Shaping a minibinder against a DUF1376 protein

An arginine on a loop of the target is the most distinctive residue of this site, with a long side chain that ends in a positive charge. It shares the surface with small and branched hydrophobic residues, a pair of glutamines, a lysine and an aspartate. The target is a DUF1376 domain-containing protein from Oxalobacteraceae, possibly a single domain of it, and the binder is a helical miniprotein of 94 residues. All structures and binding effects described here are predicted, and none has been measured.

The target sequence is: MVATRKKKADIWMPLYVSDYLAATMHLSAEQHGAYLLLLMVAWKSEGRLPNDPVQLQAISRLNPVRWKANEAALKAFFFVTSEYWINNRLREELAKANRITEAKARSGRKGAAARWQIDGERMPN

The starting binder is: SKEDNEKLLKEIEKALKKLEKAMEEGEISASVVQRLANQASYSIIFYFVDSRELAKLSLQLYDIGVEVGQGADAEEAAERLEEVFKEVIRVLRR

Predicted starting complex, target first:
């Protein structure tokens, strides 16, 4: 099997301080911690997390009581389907990072939707 | 995926062997238990196996690490850790 090419997303995740703080001024320290953990795992998982409370609790390190207390605040940062919690800002940043790496590895760029996915862009998967 | 399950299985089996060796040699400490528990808990999440069963076991591993870091008895924690490792292996082998 072909070894997975190391992507920028496997090394570091961009966090834009002003944007993050502006969007999260209402979060508690507990919510910030949970949100960062969710973001980091989503970053490694193509911008999506399973829509499964047990798995989300494991990722965020919130027990069931704390998860229930904080779920709504965390969920607001995601587009939620029956299968996934999707963070469109992360998918945009991930696509940007992968375009640089993939363009060097591949000739053409399929679907020339640049920044399409946080606010109406095509999602990669 | 089956490949991700195999990689995770190998990591947990290796961790279990390390733990059992430390227990046999009387070399259990809070730091050894915490390190093995935390690494295993992270590995389950890292491979993103999309398994509710494994997610629950990851939380148990995390709890062991927290408890031993807060002063829980390391030898009792090591026995709990061994049991959880065996359960992870059983789930992965199904």
């Amino acid at each position: 099997m072909v070894a997975t090419r190391k992507k920028k997303a496997d090394i570091w995740m961009p966090l834009y301080v002003s944007d993050y703080l502006a969007a999260t001024m209402h979060l508690s320290a507990e919510q910030h911690g949970a949100y960062l953990l969710l973001l980091m795992v989503a970053w490694k998982s193509e911008g999506r997390l399973p829509n499964d409370p047990v798995q989300l609790q494991a990722i965020s390190r919130l027990n069931p009581v704390r998860w229930k207390a904080n779920e709504a605040a965390l969920k607001a940062f995601f587009f939620v389907t029956s299968e996934y919690w999707i963070n469109n800002r992360l998918r945009e940043e991930l696509a940007k990072a992968n375009r640089i790496t993939e363009a060097k590895a591949r000739s053409g760029r399929k679907g020339a939707a640049a920044r399409w996915q946080i606010d109406g862009e095509r999602m990669p998967n | 995926s089956k490949e991700d399950n195999e990689k995770l299985l190998k990591e947990i089996e290796k961790a279990l062997k390390k733990l059992e060796k430390a227990m046999e040699e009387g070399e259990i400490s809070a730091s050894v238990v915490q390190r093995l528990a935390n690494q295993a808990s992270y590995s389950i999440i890292f491979y993103f196996v999309d398994s509710r069963e494994l997610a629950k076991l990851s939380l148990q591993l995390y709890d062991i690490g927290v408890e031993v870091g807060q002063g829980a008895d390391a030898e009792e924690a090591a026995e709990r850790l061994e049991e959880v490792f065996k359960e992870v292996i059983r789930v992965l082998r199904r």

At the start, the binder's second helix offers S41 as a hydrogen-bond partner to that arginine, target R61. Binder I45 rests against target V41, A58 and I59, and binder F46 against target K44. In the following loop, F48 lies on target S45 and P50, and D50 hydrogen-bonds to target Q55. On the binder's third helix, R52 forms a salt bridge with target D52 and joins A55 and K56 around target V54. Further along, binder L59 covers target Q57 and A58, and binder Y62 lies against target R61. Each round applies one or more swaps, always in the binder, to the best design so far.

Round 1 tries F46K, and by the model the binder is about as likely to bind as before. The phenylalanine lay against target K44, whereas the lysine only grazes it. Giving up the ring costs nothing evident, even with a like charge in its place, which suggests that this contact contributes little. The starting design stays.

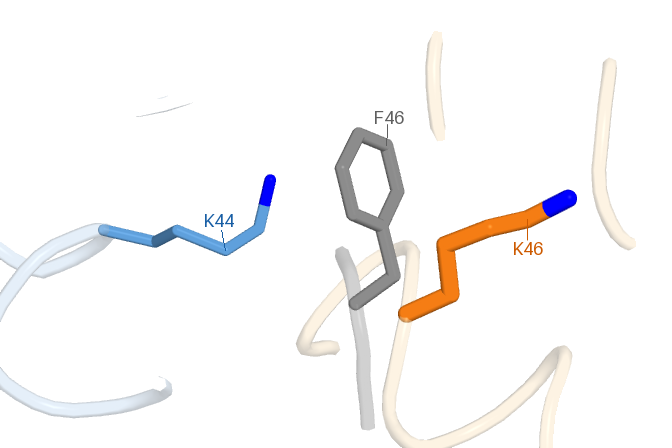
F46K beside target K44, with the old side chain in gray, the new one in orange and the target's residues in blue. Each close-up shows one of several predicted models, with close polar atoms joined by dashes; some don't hold up in repeat predictions, and the text doesn't count them.

Round 2 combines S41A/S51D/R52E/L59T, giving a variant that the model finds less likely to bind. It cannot be placed reliably on the target, so only the old contacts offer clues. Alanine lacks the hydroxyl that bonded to target R61, and threonine is a smaller, more polar cover for target Q57 and A58. R52E and S51D put acids near target D52, where a salt bridge had been. Any of these could be responsible, and none is kept.

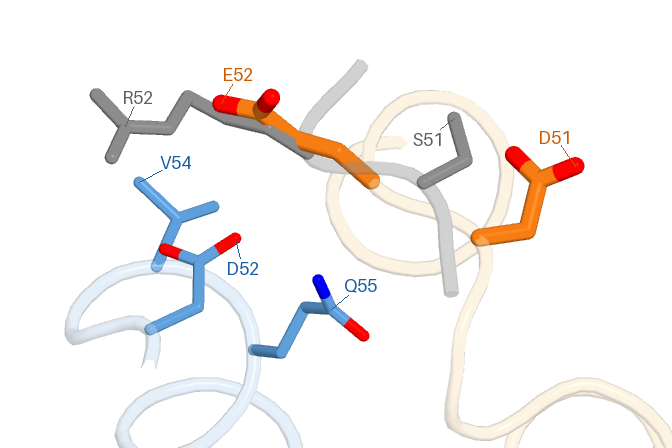
R52E and S51D with target D52, V54 and Q55.

With F48Y in round 3, the modelled likelihood of binding is essentially unchanged. The loop phenylalanine rested on target S45 and P50, but the tyrosine finds no lasting partner, and binder L59 loses its contact with target Q57. The contacts do not explain why these losses are tolerated. The swap is set aside.

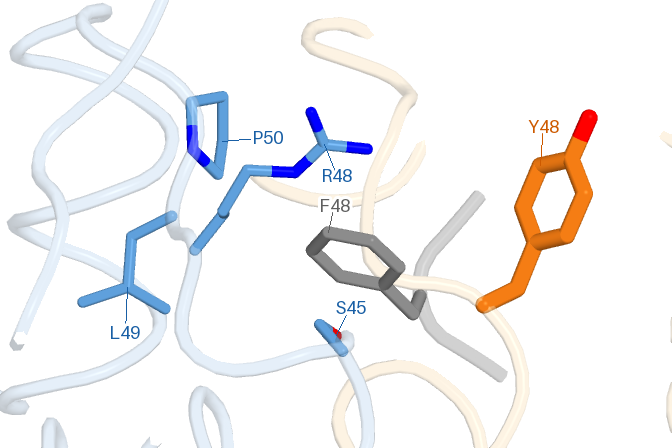
F48Y with target S45, R48, L49 and P50.

The swaps F46L/S51V/A55S/L59M in round 4 leave the binder less likely to bind, by the model, and no dependable pose emerges. Binder A55 had fitted against target V54 and Q55, where a serine hydroxyl might be awkward to bury. Methionine is more flexible than the leucine that covered target Q57 and A58. The ring beside target K44 and the loop serine near target Q55 also go, so the cause cannot be isolated. The start remains the best design so far.

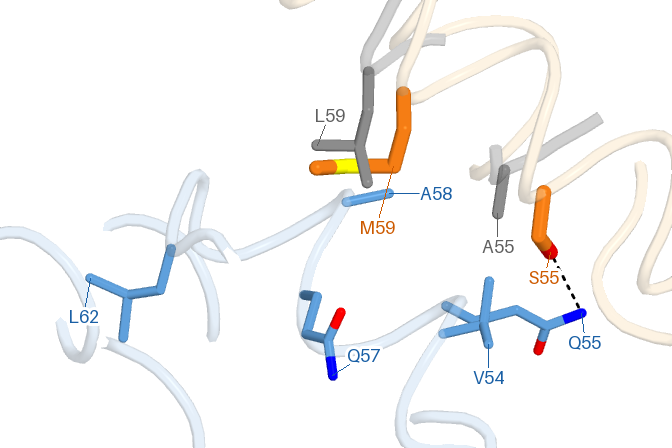
L59M and A55S with target V54, Q55, Q57, A58 and L62.

Round 5 tests F46W, which the model rates neither more nor less likely to bind. Tryptophan keeps the contact with target K44 and adds a backbone hydrogen bond to it. Since phenylalanine, lysine and tryptophan fare alike, binder position 46 appears permissive. The phenylalanine is retained.

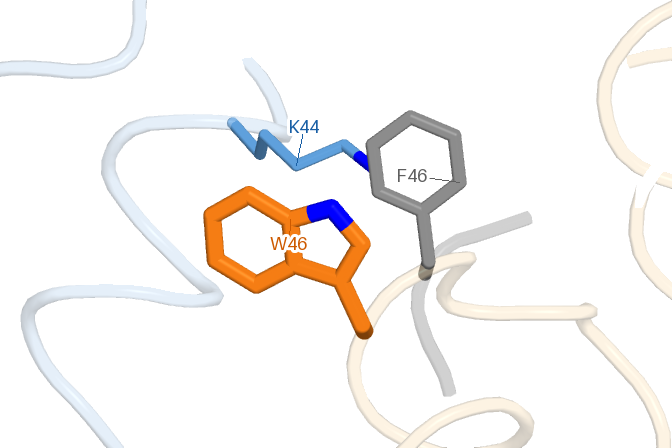
F46W beside target K44.

In round 6, V66D makes the binder more likely to bind, by the model. Neither the valine nor the aspartate, on the third helix, holds a lasting contact with the target, so direct contacts do not account for the gain. The position is one helical turn from binder Y62, and a negative charge there might attract target R61 from a distance. V66D is carried forward.

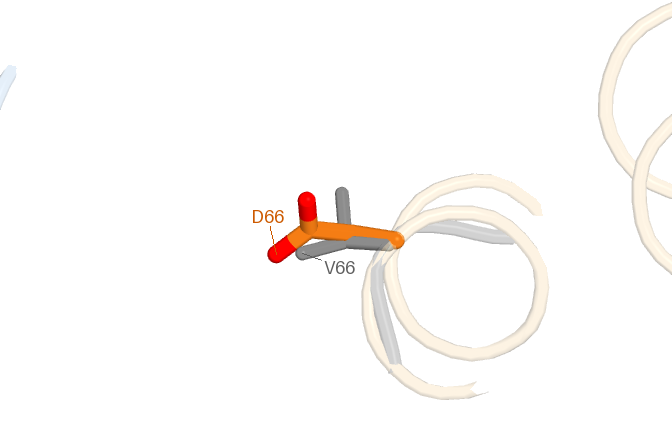
V66D, with the old binder laid onto the new pose and no target residue close enough to be drawn.

Round 7 introduces S51G, and the modelled result is a binder less likely to bind. In the best design so far, this loop serine makes a backbone hydrogen bond to target Q55, while the glycine only brushes that residue. Glycine has the same backbone groups but more freedom to move, so the serine may help by holding them in position. The serine stays.

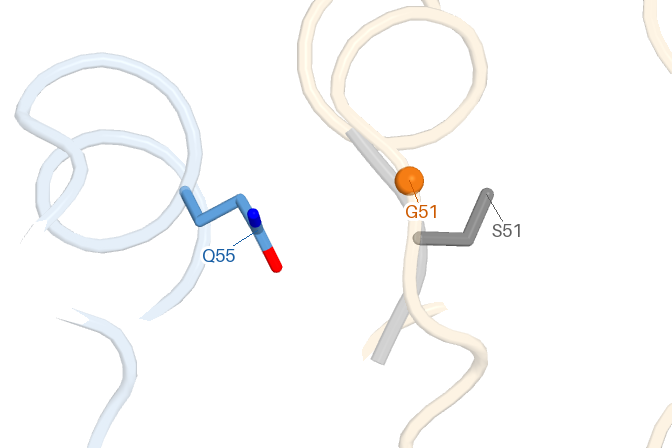
S51G beside target Q55.

F48N, in round 8, yields a design less likely to bind, by the model. The phenylalanine by now lies against target V41, S45, P50 and I59, and asparagine keeps none of these contacts. A backbone hydrogen bond to target Q55 also passes from binder S51 to binder V49. A small polar amide probably suits this largely hydrophobic patch poorly, although tyrosine lost its contacts in round 3 without penalty, so the ring may also help shape the loop. The swap is dropped.

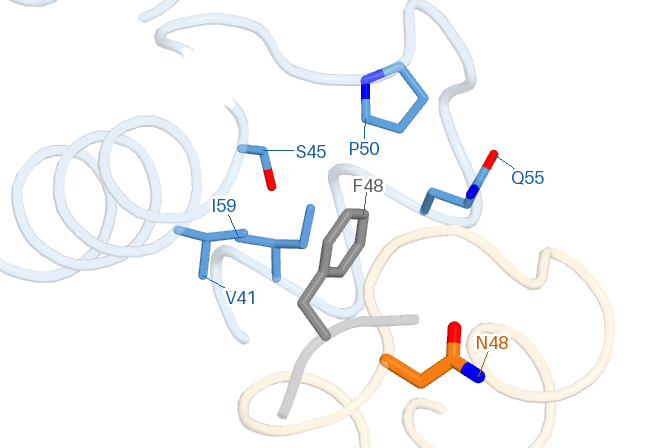
F48N with target V41, S45, P50, Q55 and I59.

Round 9 makes the swap D50G, and the model judges the binder more likely to bind. The aspartate's hydrogen bond to target Q55 gives way to a glancing contact, while binder F46 gains a backbone hydrogen bond to target K44. Glycine may let the loop settle more comfortably, or removing an acid near target D52 may help. Either way, a hydrogen bond can be surrendered with a net predicted gain. D50G joins V66D.

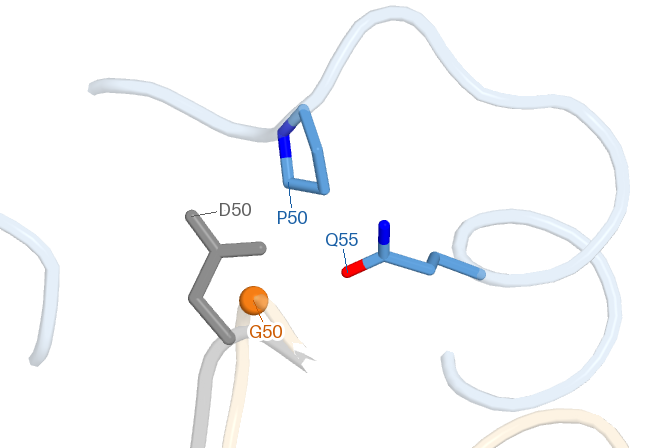
D50G with target P50 and Q55.

After Y42Q/G50D/L59Q/R93E in round 10, the binder is far less likely to bind, by the model, and has no reliable placement. G50D reverses the preceding gain, and L59Q puts a polar amide where leucine covered target Q57 and A58. These seem the likelier causes, because binder Y42 only skimmed target R61 and binder R93, on the fourth helix, had no regular partner. The set is discarded.

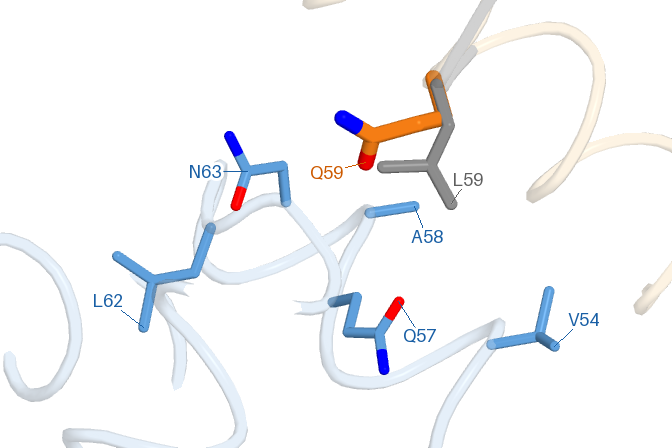
L59Q with target V54, Q57, A58, L62 and N63.

Round 11 brings V49P/G50D/R52D/A55D, which the model considers far less likely to bind. Again the pose is uncertain. The arginine that paired with target D52 becomes an acid, and another acid replaces the alanine nestled against target V54 and Q55. With G50D and a proline in the loop as well, charge repulsion and the cost of burying a carboxylate are plausible but untested explanations. Nothing is carried forward.

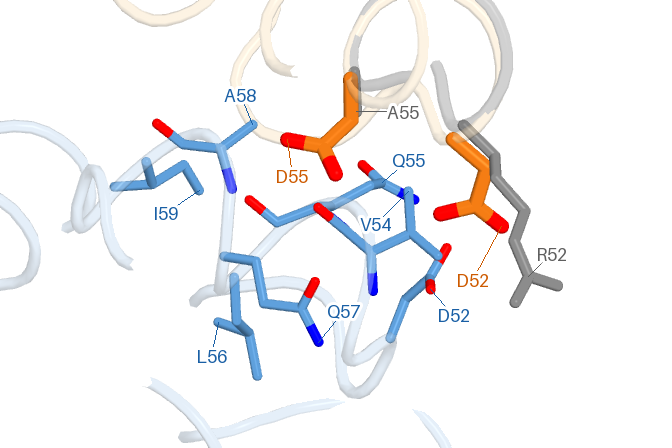
R52D and A55D with target D52 and V54 through I59, the variant laid onto the earlier design's pose.

The model finds the binder far less likely to bind with Y42M/I45L/F46L/V49T, the swaps of round 12. Leucine at binder position 45 still meets target I59 but loses the isoleucine's contact with target A58, and binder A55 comes away from target V54. Binder L46 lies against target K44 without the backbone hydrogen bond. Binder M42 skims target R61 as the tyrosine did, and position 49 remains out of contact. Looser hydrophobic packing may contribute, though these modest changes do not fully explain so large a fall. The set is rejected.

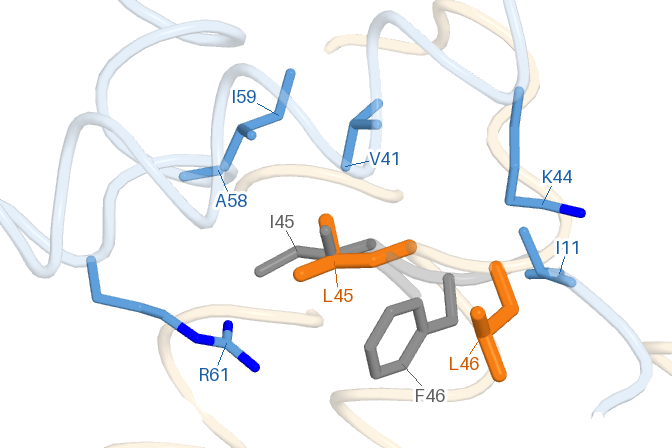
I45L and F46L with target I11, V41, K44, A58, I59 and R61.

Round 13 applies F48Y/V49P/S58I/V68A, and the design is more likely to bind, by the model. The pose shifts. Binder F48 had no lasting contact in the design carrying D50G, but the tyrosine now lies on target Q55 and I59 and hydrogen-bonds to Q55. Binder I58 presses against target A58, which the serine hardly reached, while binder P49 and A68 make no regular contact.

Elsewhere, binder F46 rests on target D10 and K44, and binder Y62 hydrogen-bonds to the backbone of target A58. Binder S41 loses its bond to target R61, and binder I45 leaves target A58. Tyrosine alone made no difference in round 3, so its value may depend on the altered loop or the new isoleucine. No single swap can take the credit, and all four are kept.

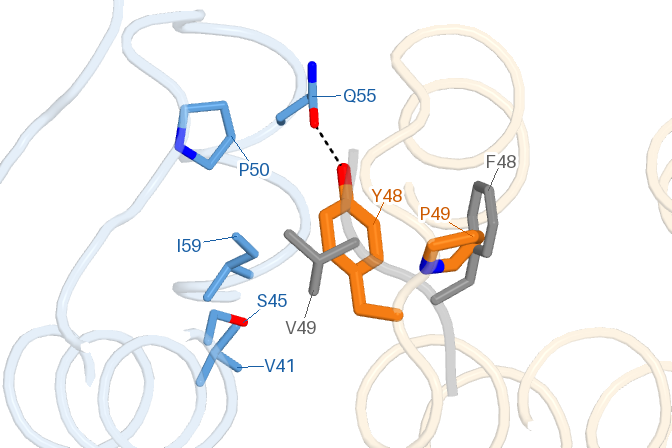
F48Y and V49P with target V41, S45, P50, Q55 and I59.

E3D/F46T/G50A/R52P, tried in round 14, leaves the binder far less likely to bind, by the model. Proline removes the salt bridge to target D52 and only grazes target V54, and it may constrain the start of the third helix. Threonine loses the ring's contacts with target D10 and K44, and binder Y48 no longer rests on target Q55. Binder A50 brushes target Q55 as the glycine did, and binder position 3 stays away from the interface. Losing the arginine is a likely contributor, and the swaps are not kept.

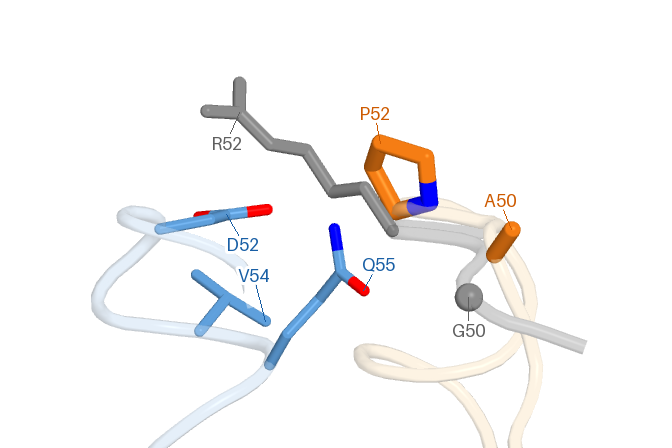
R52P and G50A with target D52, V54 and Q55.

In round 15, Y42M/F46K/L61M/Y62D produces a binder that is more likely to bind, by the model. Binder D62 gives up the tyrosine's contacts with target A58 and forms a salt bridge with target R61, replacing one that binder D66 had come to make. Binder M42 lies against target L37 and R61, where the tyrosine had no lasting contact. Binder K46 trades the ring's packing for a backbone hydrogen bond to target K44, and binder position 61 stays out of contact.

Binder N38 now hydrogen-bonds to target R61, binder I45 leans on it, and binder Y48 reaches target V41. The arginine thus has polar partners for its charge and hydrophobic neighbours for its stem, which plausibly explains the gain. Y42M also appeared in the unfavorable round 12, so context may matter. All four swaps are carried forward.

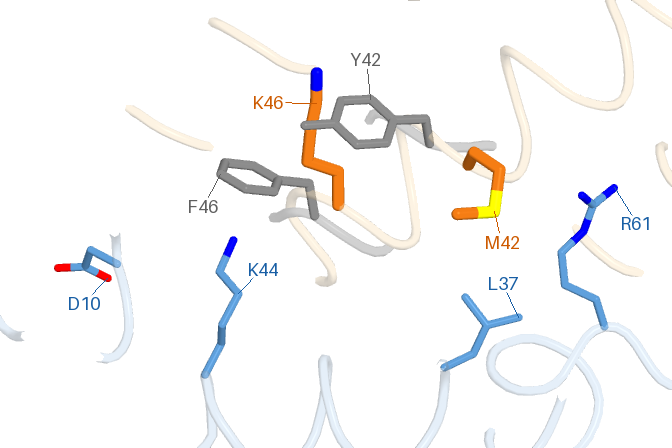
F46K and Y42M with target D10, L37, K44 and R61.

Round 16 tests S51Y/R52N/L59Y/D62E, and the model deems it far less likely to bind, with no trustworthy pose. Asparagine cannot make the arginine's salt bridge to target D52, and the tyrosines may crowd the surface around target Q55, Q57 and A58. Glutamate preserves the charge facing target R61 but lengthens its reach. These effects cannot be separated, and the best design so far stands.

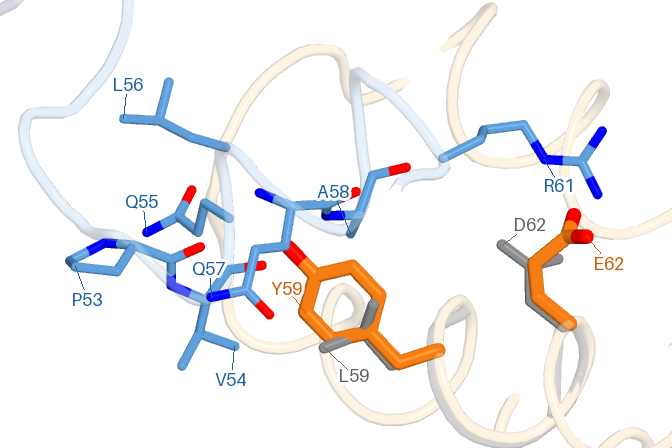
L59Y and D62E with target P53 through A58 and R61, the variant laid onto the earlier design's pose.

With K46E/G50A/R52F/L59F in round 17, the binder is far less likely to bind, by the model, and again cannot be placed reliably. Phenylalanine at binder position 52 offers no charge to target D52, and at position 59 it may be too bulky for target Q57 and A58. The charge beside target K44 is reversed and the loop glycine is lost too, so the blame stays uncertain. The set is discarded.

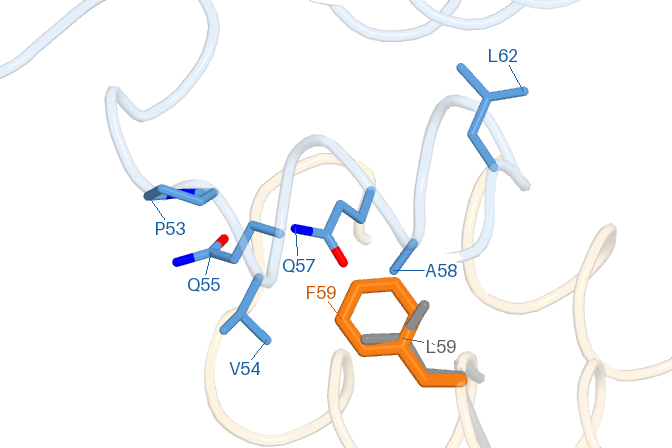
L59F with target P53, V54, Q55, Q57, A58 and L62, the variant laid onto the earlier design's pose.

The best design overall is that of round 15. It carries Y42M/F46K/F48Y/V49P/D50G/S58I/L61M/Y62D/V66D/V68A, has a confidently predicted interface, and is far more likely to bind than the start, by the model.

Its sequence is: SKEDNEKLLKEIEKALKKLEKAMEEGEISASVVQRLANQASMSIIKYYPGSRELAKLILQMDDIGDEAGQGADAEEAAERLEEVFKEVIRVLRR

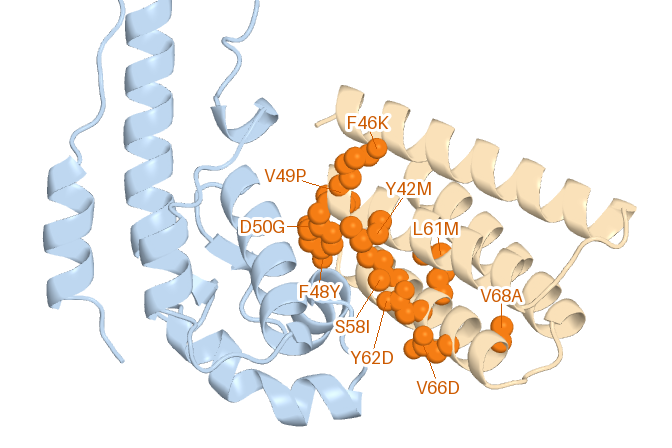
The whole final complex, with the target in pale blue, the binder in pale orange and the side chains that differ from the start as orange spheres.

The predictions favor a binder that surrounds target R61, with an aspartate at position 62, a hydrogen-bonding asparagine at 38 and hydrophobic side chains at 42 and 45. They favor an arginine at binder position 52 opposite target D52, and aliphatic cover for target V54 through I59 from binder I45, A55, I58 and L59. Every variant that replaced binder R52, A55 or L59 fared worse, although none changed them alone.

In the binder's loop, the predictions favor an aromatic ring at 48, glycine at 50 and serine at 51. Position 46 tolerates quite different side chains, and aspartate is preferred to valine at 66. Asparagine at 48, aspartate at 50 and glycine at 51 are each disfavored. On the weaker evidence of combined swaps, so are acids at 52 and 55, and polar or aromatic replacements for the leucine at 59.